Mutating a nanobody against a GRAM domain-containing protein from Salinicoccus

Target sequence: MESKTLKVGNGNLWKGLRPIPGKLYLTETVLHHVPNFSAFHRTERTVELEDVGNVEIGTTMAYGFIPLPNEIRVTLKDGEVLKYIVNGRKKWKKAIDEAAGLTEAGLYDKSV

Starting nanobody (VHH) sequence: EVQLVESGGGLVQAGGSLRLSCVASGIGAGLDAMAWYRQPPGNERDWVATIYRDKTKYADSVKGRFTVSRDNAKNTLYLQMNSLEPEDTATYYCWDFLRFIWGQGTLVTVSS

Modelled complex:
Amino acid sequence: MESKTLKVGNGNLWKGLRPIPGKLYLTETVLHHVPNFSAFHRTERTVELEDVGNVEIGTTMAYGFIPLPNEIRVTLKDGEVLKYIVNGRKKWKKAIDEAAGLTEAGLYDKSV
Amino acid sequence: EVQLVESGGGLVQAGGSLRLSCVASGIGAGLDAMAWYRQPPGNERDWVATIYRDKTKYADSVKGRFTVSRDNAKNTLYLQMNSLEPEDTATYYCWDFLRFIWGQGTLVTVSS
Repeated sequence: MESKTLKVGNGNLWKGLRPIPGKLYLTETVLHHVPNFSAFHRTERTVELEDVGNVEIGTTMAYGFIPLPNEIRVTLKDGEVLKYIVNGRKKWKKAIDEAAGLTEAGLYDKSV
Repeated sequence: EVQLVESGGGLVQAGGSLRLSCVASGIGAGLDAMAWYRQPPGNERDWVATIYRDKTKYADSVKGRFTVSRDNAKNTLYLQMNSLEPEDTATYYCWDFLRFIWGQGTLVTVSS
């Protein structure tokens, strides 16, 4: 079945000390990261939205002294943490929360 | 659009020295947050050194042998490599931390 893209934008995956520039795609079912550049391999990272536990806005200190800009943290139900650098991190968090069903009806504070 | 071009790589005997250059072109983005990485043959791209404003940090494997510096008037980042060992053989890449772009790389081969 074809999933419709709900949001796409530049998104850089920060893995340990390795920045992986690429695009981040949100569909109805997945969060999918596609690297822009690979010297030898293109290693994509796909996360099923049902495996997402929470999405937080955070700040990781790269190399111990440089704050990662515009970071979101996607914590999976198994405890794995994925760090993405995106444009408009509040909008990205909101979009992922809504698609993954992490936004409940009782919290209707409109940013609309 | 910003482009990064590395140069200065080549073949050198163990114990020798090389200076790598990374020239940033296309804008006046500055060199406030820049790093060197290296990718040994058949291996992952590993962090070497970072310069952020007036602070520097180095990977343990190169500390005391490599020095990162920059000349903002020339939009150039440097890596001075001394006491080279065969294990330093790799393609060396510069990285712009703020713009999330890689250079194309310059090959350093250290023979025993």

Residues are numbered sequentially along each chain, not by an antibody scheme. All structures and outcomes here are model predictions rather than experimental results.

The site combines a largely hydrophobic target loop, A62 to P69, with strand residues including N12, W14, R18, P19, P21 and I85. The nanobody's CDR2 lies against target Y63, F65 and I66. In CDR3, F97 sits between target W14 and the loop, F100 meets N12 and I85, and W95 rests on P19 and P21. Framework residues reach target L17, R18, P19 and Y63.

Each variant is built on and compared with the baseline, the best design so far. Mutations are always in the binder and carry forward only when a variant becomes the baseline.

1. In this binder, M34->I with K55->L is predicted to reduce binding sharply. M34 in CDR1 has no steady target contact, while K55 in CDR2 lies against target F65. The variant cannot be placed reliably on the target, and either mutation could be responsible.

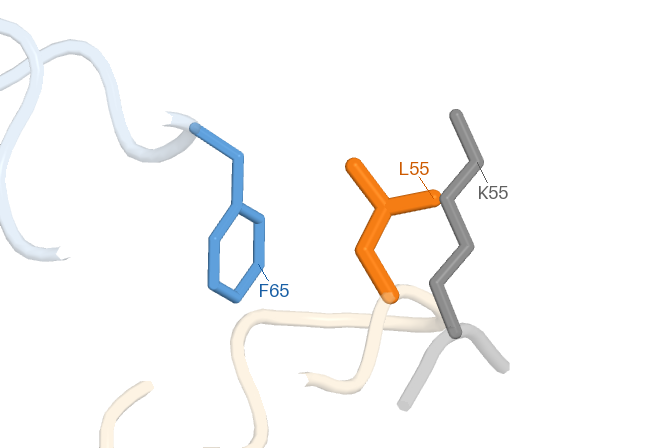
K55->L beside target F65, with the old side chain gray, the new one orange and the target's residues blue. Throughout, dashed lines are the polar contacts of just the one model drawn; only those that persist from model to model count as bonds in the text.

2. The binder with K55->R and F100->Y should bind less avidly than the baseline. Arginine keeps the positive charge next to target F65, and tyrosine adds a hydroxyl to the ring that touches target N12 and I85. Both mutations are conservative, yet the binding geometry becomes uncertain.

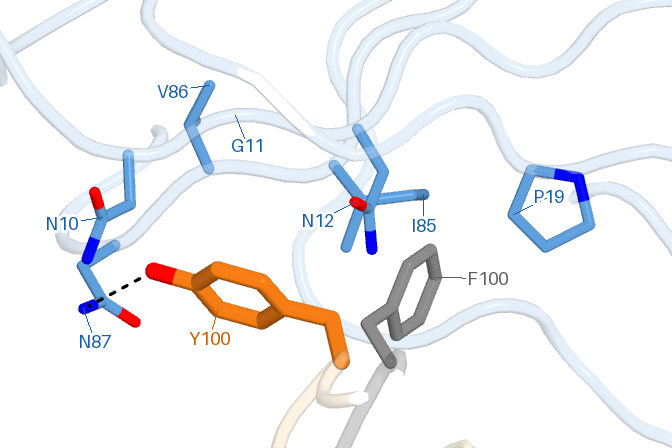
F100->Y among target N10, G11, N12, P19, I85, V86 and N87.

3. Predicted binding after F100->L deteriorates greatly. No dependable pose emerges once this CDR3 ring is gone. Leucine is still hydrophobic, so the surface at target N12 and I85 probably needs the reach and flat face of an aromatic side chain.

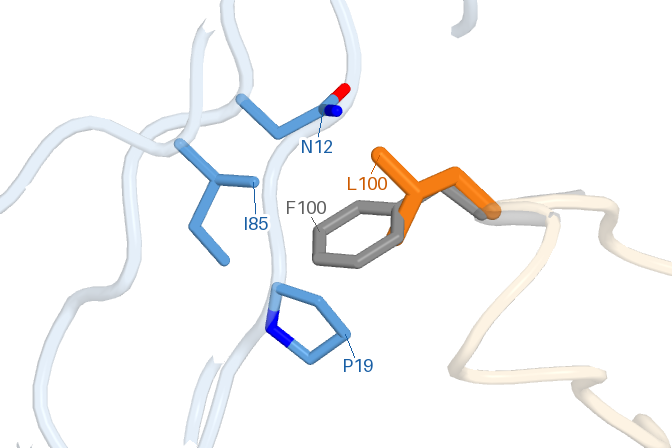
F100->L overlaid on the baseline pose, with target N12, P19 and I85.

4. Under T50->A and T56->I, modelled binding is better. In CDR2, A50 keeps threonine's contacts with target Y63 and F65, while position 56 only grazes F65 before and after. A small nonpolar side chain may fit these rings more comfortably, but the contacts do not reveal which mutation helps. This variant becomes the baseline.

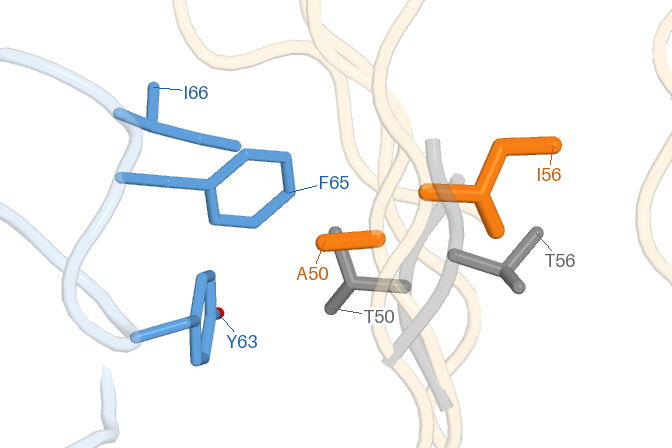
T50->A and T56->I near target Y63, F65 and I66.

5. As a result of I51->A, predicted affinity is lost. Both isoleucine and alanine at this CDR2 position merely brush target F65 and I66. Elsewhere, binder W95 loses its contact with target P21, which suggests an indirect effect on how the nanobody sits.

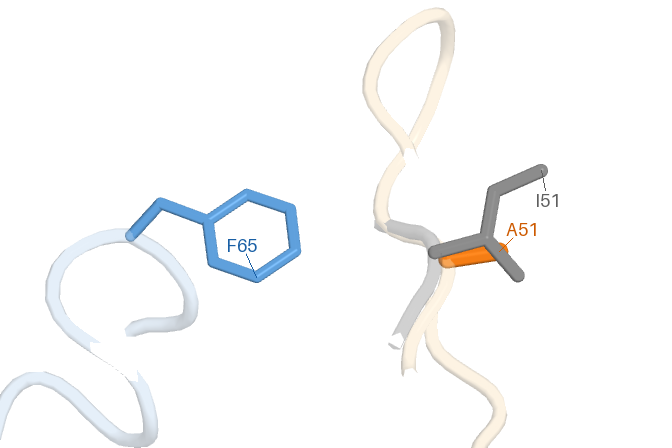
I51->A near target F65.

6. Computed affinity following Y52->V turns out far lower. The CDR2 tyrosine lies across target F65, I66 and P67, and with valine the complex has no well-defined arrangement. A short, branched side chain probably cannot cover the same stretch of loop.

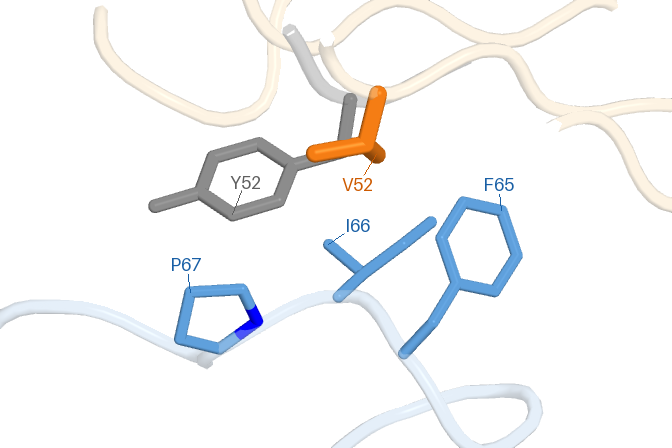
Y52->V with target F65, I66 and P67.

7. In this binder, F100->Y alone is expected to reduce binding. Tyrosine keeps the contacts with target N12 and I85 and adds V86, so lost contacts are not the explanation. The hydroxyl may be costly to bury where it finds no hydrogen-bond partner.

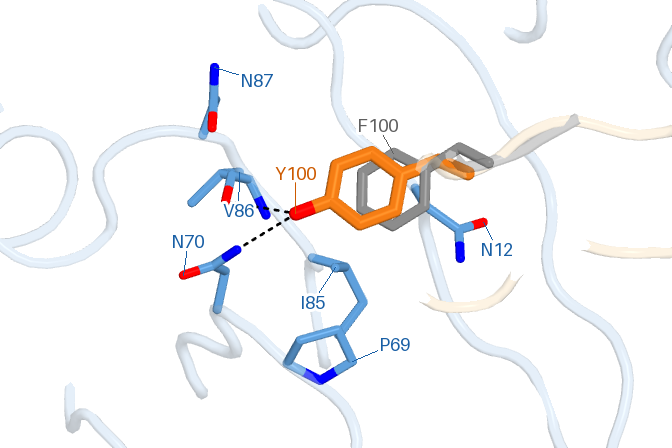
F100->Y among target N12, P69, N70, I85, V86 and N87.

8. The binder with Y52->I and F100->L should bind much less avidly than the baseline. Aliphatic side chains replace the rings facing target F65 to P67 and target N12 and I85, and no credible pose remains. This agrees with variants 3 and 6, although the share of each mutation is unknown.

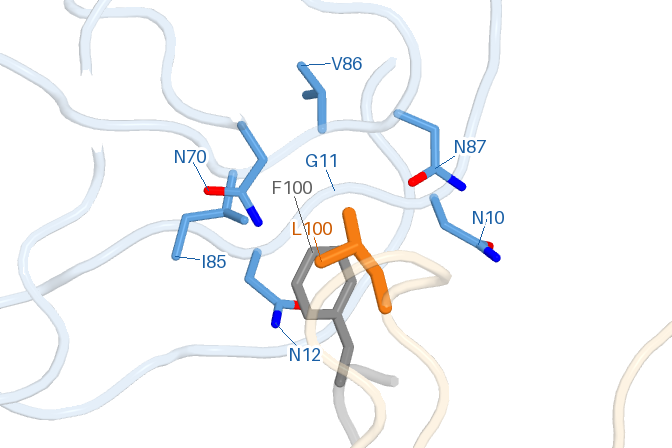
F100->L among target N10, G11, N12, N70, I85, V86 and N87.

9. Modelled binding after K57->R deteriorates severely. In CDR2, arginine keeps lysine's contact with target F65 and donates a hydrogen bond to the backbone of target Y63, as lysine does in the starting design. Binder W95, however, lets go of target P21. The bulkier group may shift the nanobody, but the contacts hardly explain so large a drop.

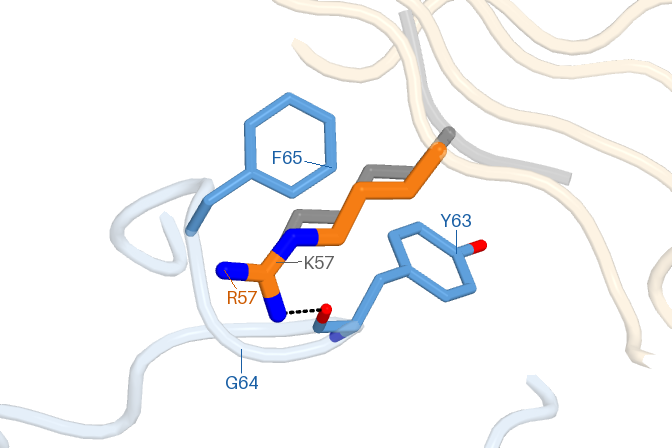
K57->R beside target Y63, G64 and F65.

10. Under R99->S, predicted binding is far better. The CDR3 arginine has no steady target contact, whereas S99 forms a backbone hydrogen bond to target N12. Binder F97 and L98 both gain contact with target P69, and Y37 moves from target P19 to R18. Target R18 meanwhile loses its contact with binder E44 and its salt bridge with D46. Removing a long, charged side chain plausibly lets CDR3 settle closer, outweighing those losses. This variant is the new baseline.

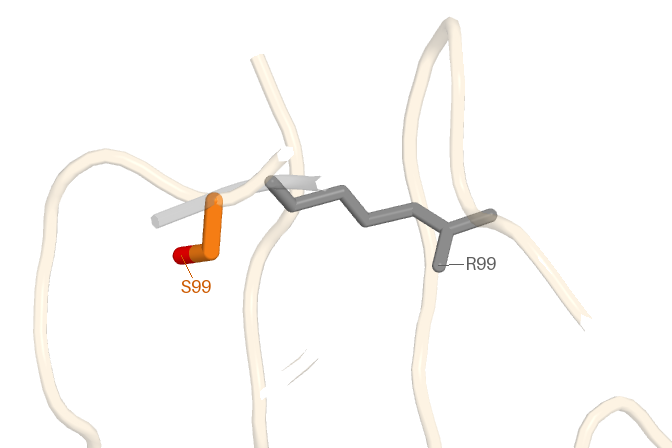
R99->S, with no target residue close enough to be drawn.

11. As a result of A33->Q and F97->Y, much of the predicted affinity is lost. In CDR1, A33 touches target I66, but glutamine finds no lasting contact. Y97 gains a hydrogen bond to target Y63 while giving up phenylalanine's contacts with A62 and L68. Binder Y37 also returns from target R18 to P19, and E44 regains R18. Both mutations bring polar groups to a hydrophobic surface, so either may be at fault.

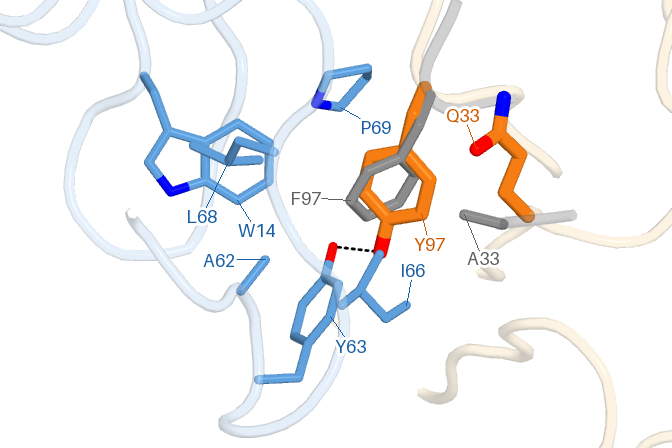
F97->Y and A33->Q with target W14, A62, Y63, I66, L68 and P69.

12. Computed affinity following I51->A and L98->G turns out higher. Position 51 stays at the fringe of target F65 and I66, and glycine gives up leucine's contact with target P69. In exchange, binder A35 reaches target Y63 and Y37 packs against L17. Since I51->A alone does worse in variant 5, it is tempting to credit a more flexible CDR3, but the baseline has changed and L98->G is never tested alone. Both mutations enter the baseline.

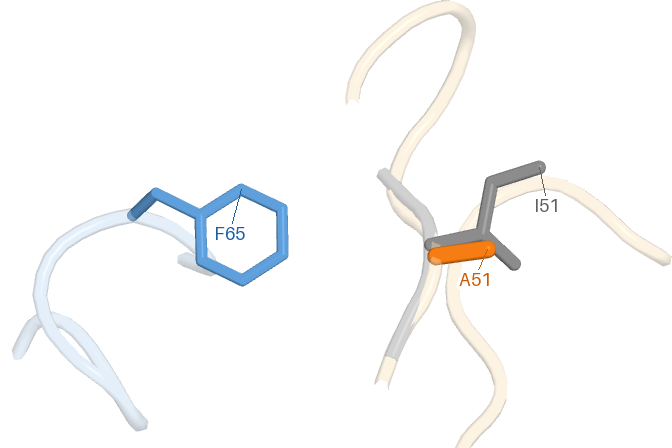
I51->A near target F65.

13. In this binder, Y52->I with I101->K is predicted to reduce binding drastically. The ring covering target F65, I66 and P67 is removed, and a charge arrives in CDR3 where I101 skims target P21, N36 and S38. The pose becomes unreliable. Losing Y52 could be enough, given variant 6, so little is learned about K101.

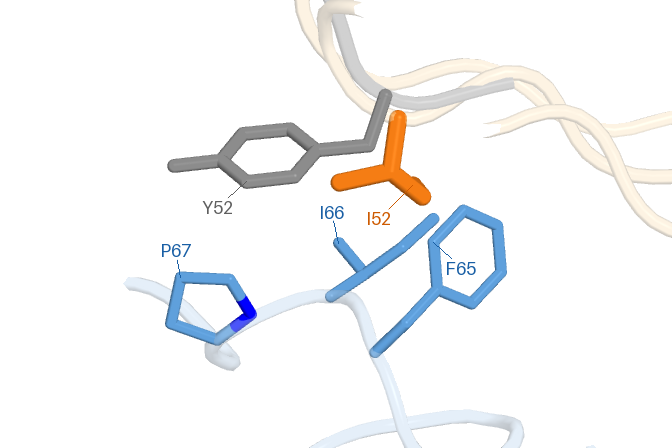
Y52->I overlaid on the baseline pose, with target F65, I66 and P67.

14. The binder with A51->I and I56->T should bind about as avidly as the baseline. Both positions regain their starting residues and remain marginal, with 51 near target F65 and I66 and 56 near F65. Either these reversions matter little here or their effects cancel. The baseline keeps A51 and I56.

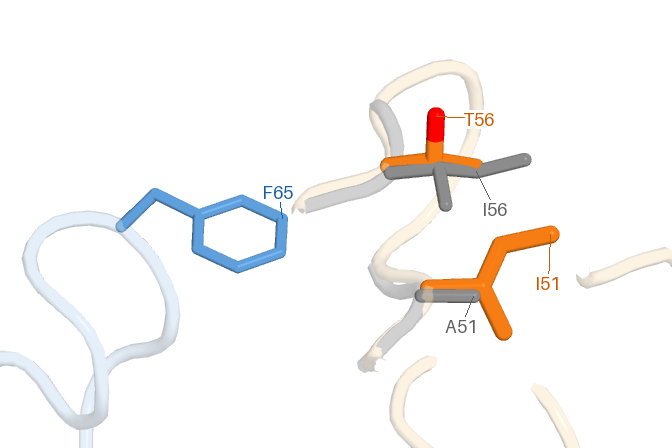
A51->I and I56->T near target F65.

15. Predicted binding after A33->L and A50->T deteriorates steeply. L33 holds on to target I66 and adds P69, but T50 trades alanine's contacts with target Y63 and F65 for I66. Binder A35 also loses target Y63, and F97 loses A62. Added bulk at one or both positions may be pushing the target loop out of place.

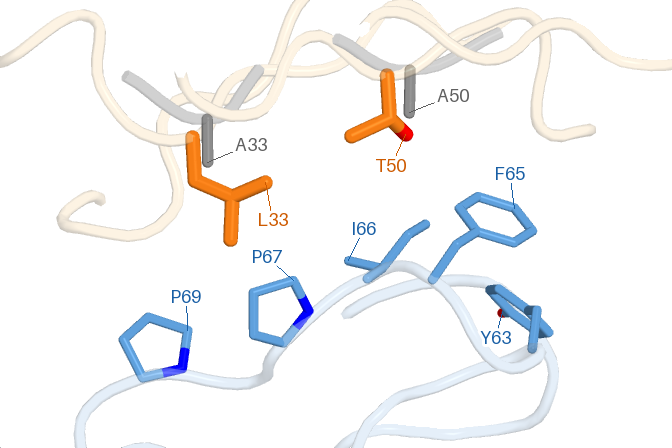
A50->T and A33->L with target Y63, F65, I66, P67 and P69.

16. Under I56->T and K57->R, modelled binding is much worse. In this baseline, K57 hydrogen-bonds to the backbone of target Y63 and lies against F65, while I56 is peripheral. The variant has no trustworthy pose. Arginine is the likelier cause, since it does poorly alone in variant 9 and T56 is tolerated in variant 14.

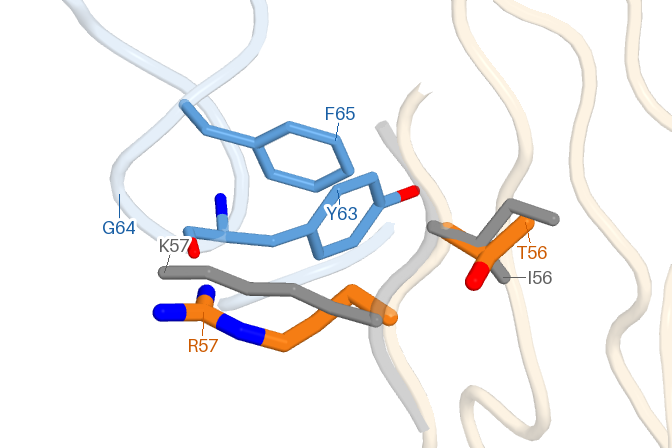
K57->R and I56->T overlaid on the baseline pose, with target Y63, G64 and F65.

17. As a result of W95->V and F100->D, predicted affinity falls a long way. W95 covers target P19 and P21. F100 now nestles among target N10, G11, N12, I85, V86 and N87, with a backbone hydrogen bond to N36. No convincing complex forms with the replacements. Stripping a ring from the prolines and burying a carboxylate could each be costly.

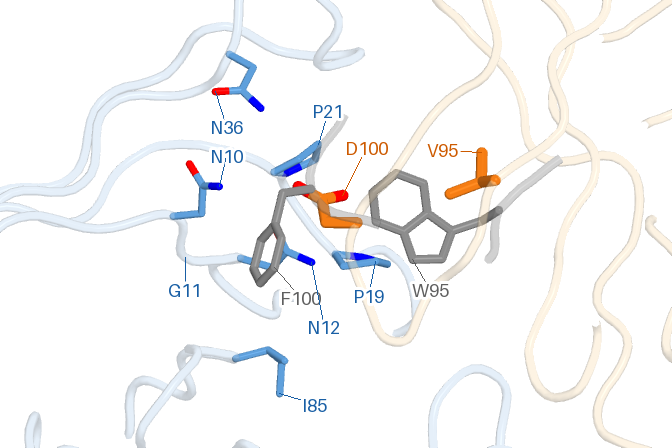
F100->D and W95->V with target N10, G11, N12, P19, P21, N36 and I85.

18. Computed affinity following A51->L and F97->N turns out far lower. A51 is scarcely in contact, whereas F97 fills a hydrophobic hollow lined by target W14, A62, Y63, I66, L68 and P69. The variant's placement is uncertain. A small polar amide in that hollow is the more plausible cause, though it is not isolated.

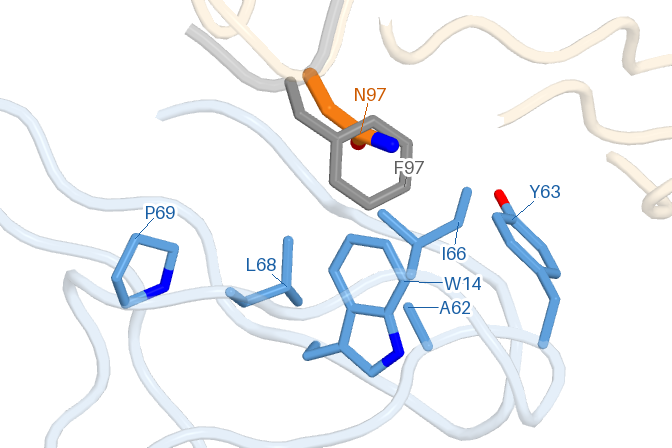
F97->N among target W14, A62, Y63, I66, L68 and P69.

19. In this binder, A51->P with F100->Y is expected to reduce binding greatly. Proline constrains the CDR2 backbone near target F65 and I66, and tyrosine again brings a hydroxyl to the site around target N12 and I85. No reliable pose is found. F100->Y alone is unfavorable in variant 7, and proline may add to the cost by distorting CDR2.

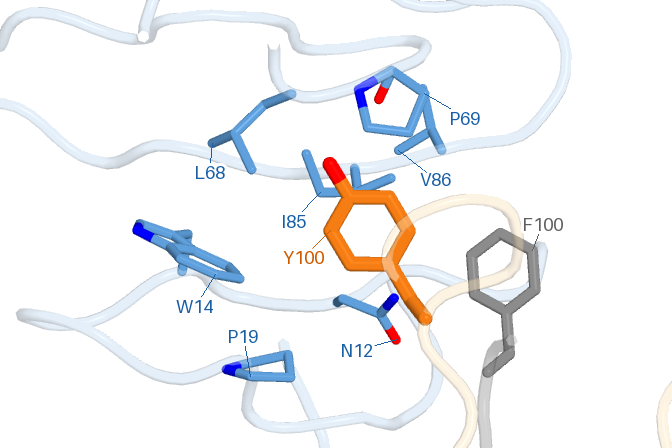
F100->Y overlaid on the baseline pose, with target N12, W14, P19, L68, P69, I85 and V86.

The best design overall is variant 12, carrying T50->A, I51->A, T56->I, L98->G and R99->S. It is predicted to bind far better than the start, and its interface is modelled with confidence.

Final sequence: EVQLVESGGGLVQAGGSLRLSCVASGIGAGLDAMAWYRQPPGNERDWVAAAYRDKIKYADSVKGRFTVSRDNAKNTLYLQMNSLEPEDTATYYCWDFGSFIWGQGTLVTVSS

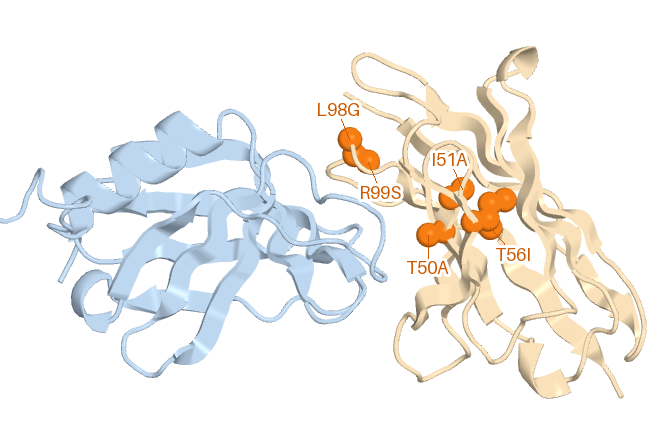
The final complex, with the target pale blue, the binder pale orange and the side chains that differ from the start as orange spheres.

Against this target, the predictions favor aromatic binder residues on its hydrophobic patches: Y52 across target F65 to P67, F97 between W14 and that loop, F100 at N12 and I85, and W95 over P19 and P21. Single mutations support Y52 and F100, while the evidence for F97 and W95 comes from pairs. Binder K57 suits the backbone of target Y63. In the final model's framework, untested here, Y37 and W47 meet target L17 and Y63, E44 forms a salt bridge with R18, and W102 rests on P19, P21 and S38.

Around these residues, the predictions favor small side chains, most clearly serine at binder position 99 and more tentatively alanine at 33 and 50 and glycine at 98. Positions 51 and 56 hardly engage the target. The mutations to avoid are those that remove an interface ring, add polarity at 97 or 100, add bulk against the target loop, or put arginine at 57, even when they offer an extra contact or hydrogen bond.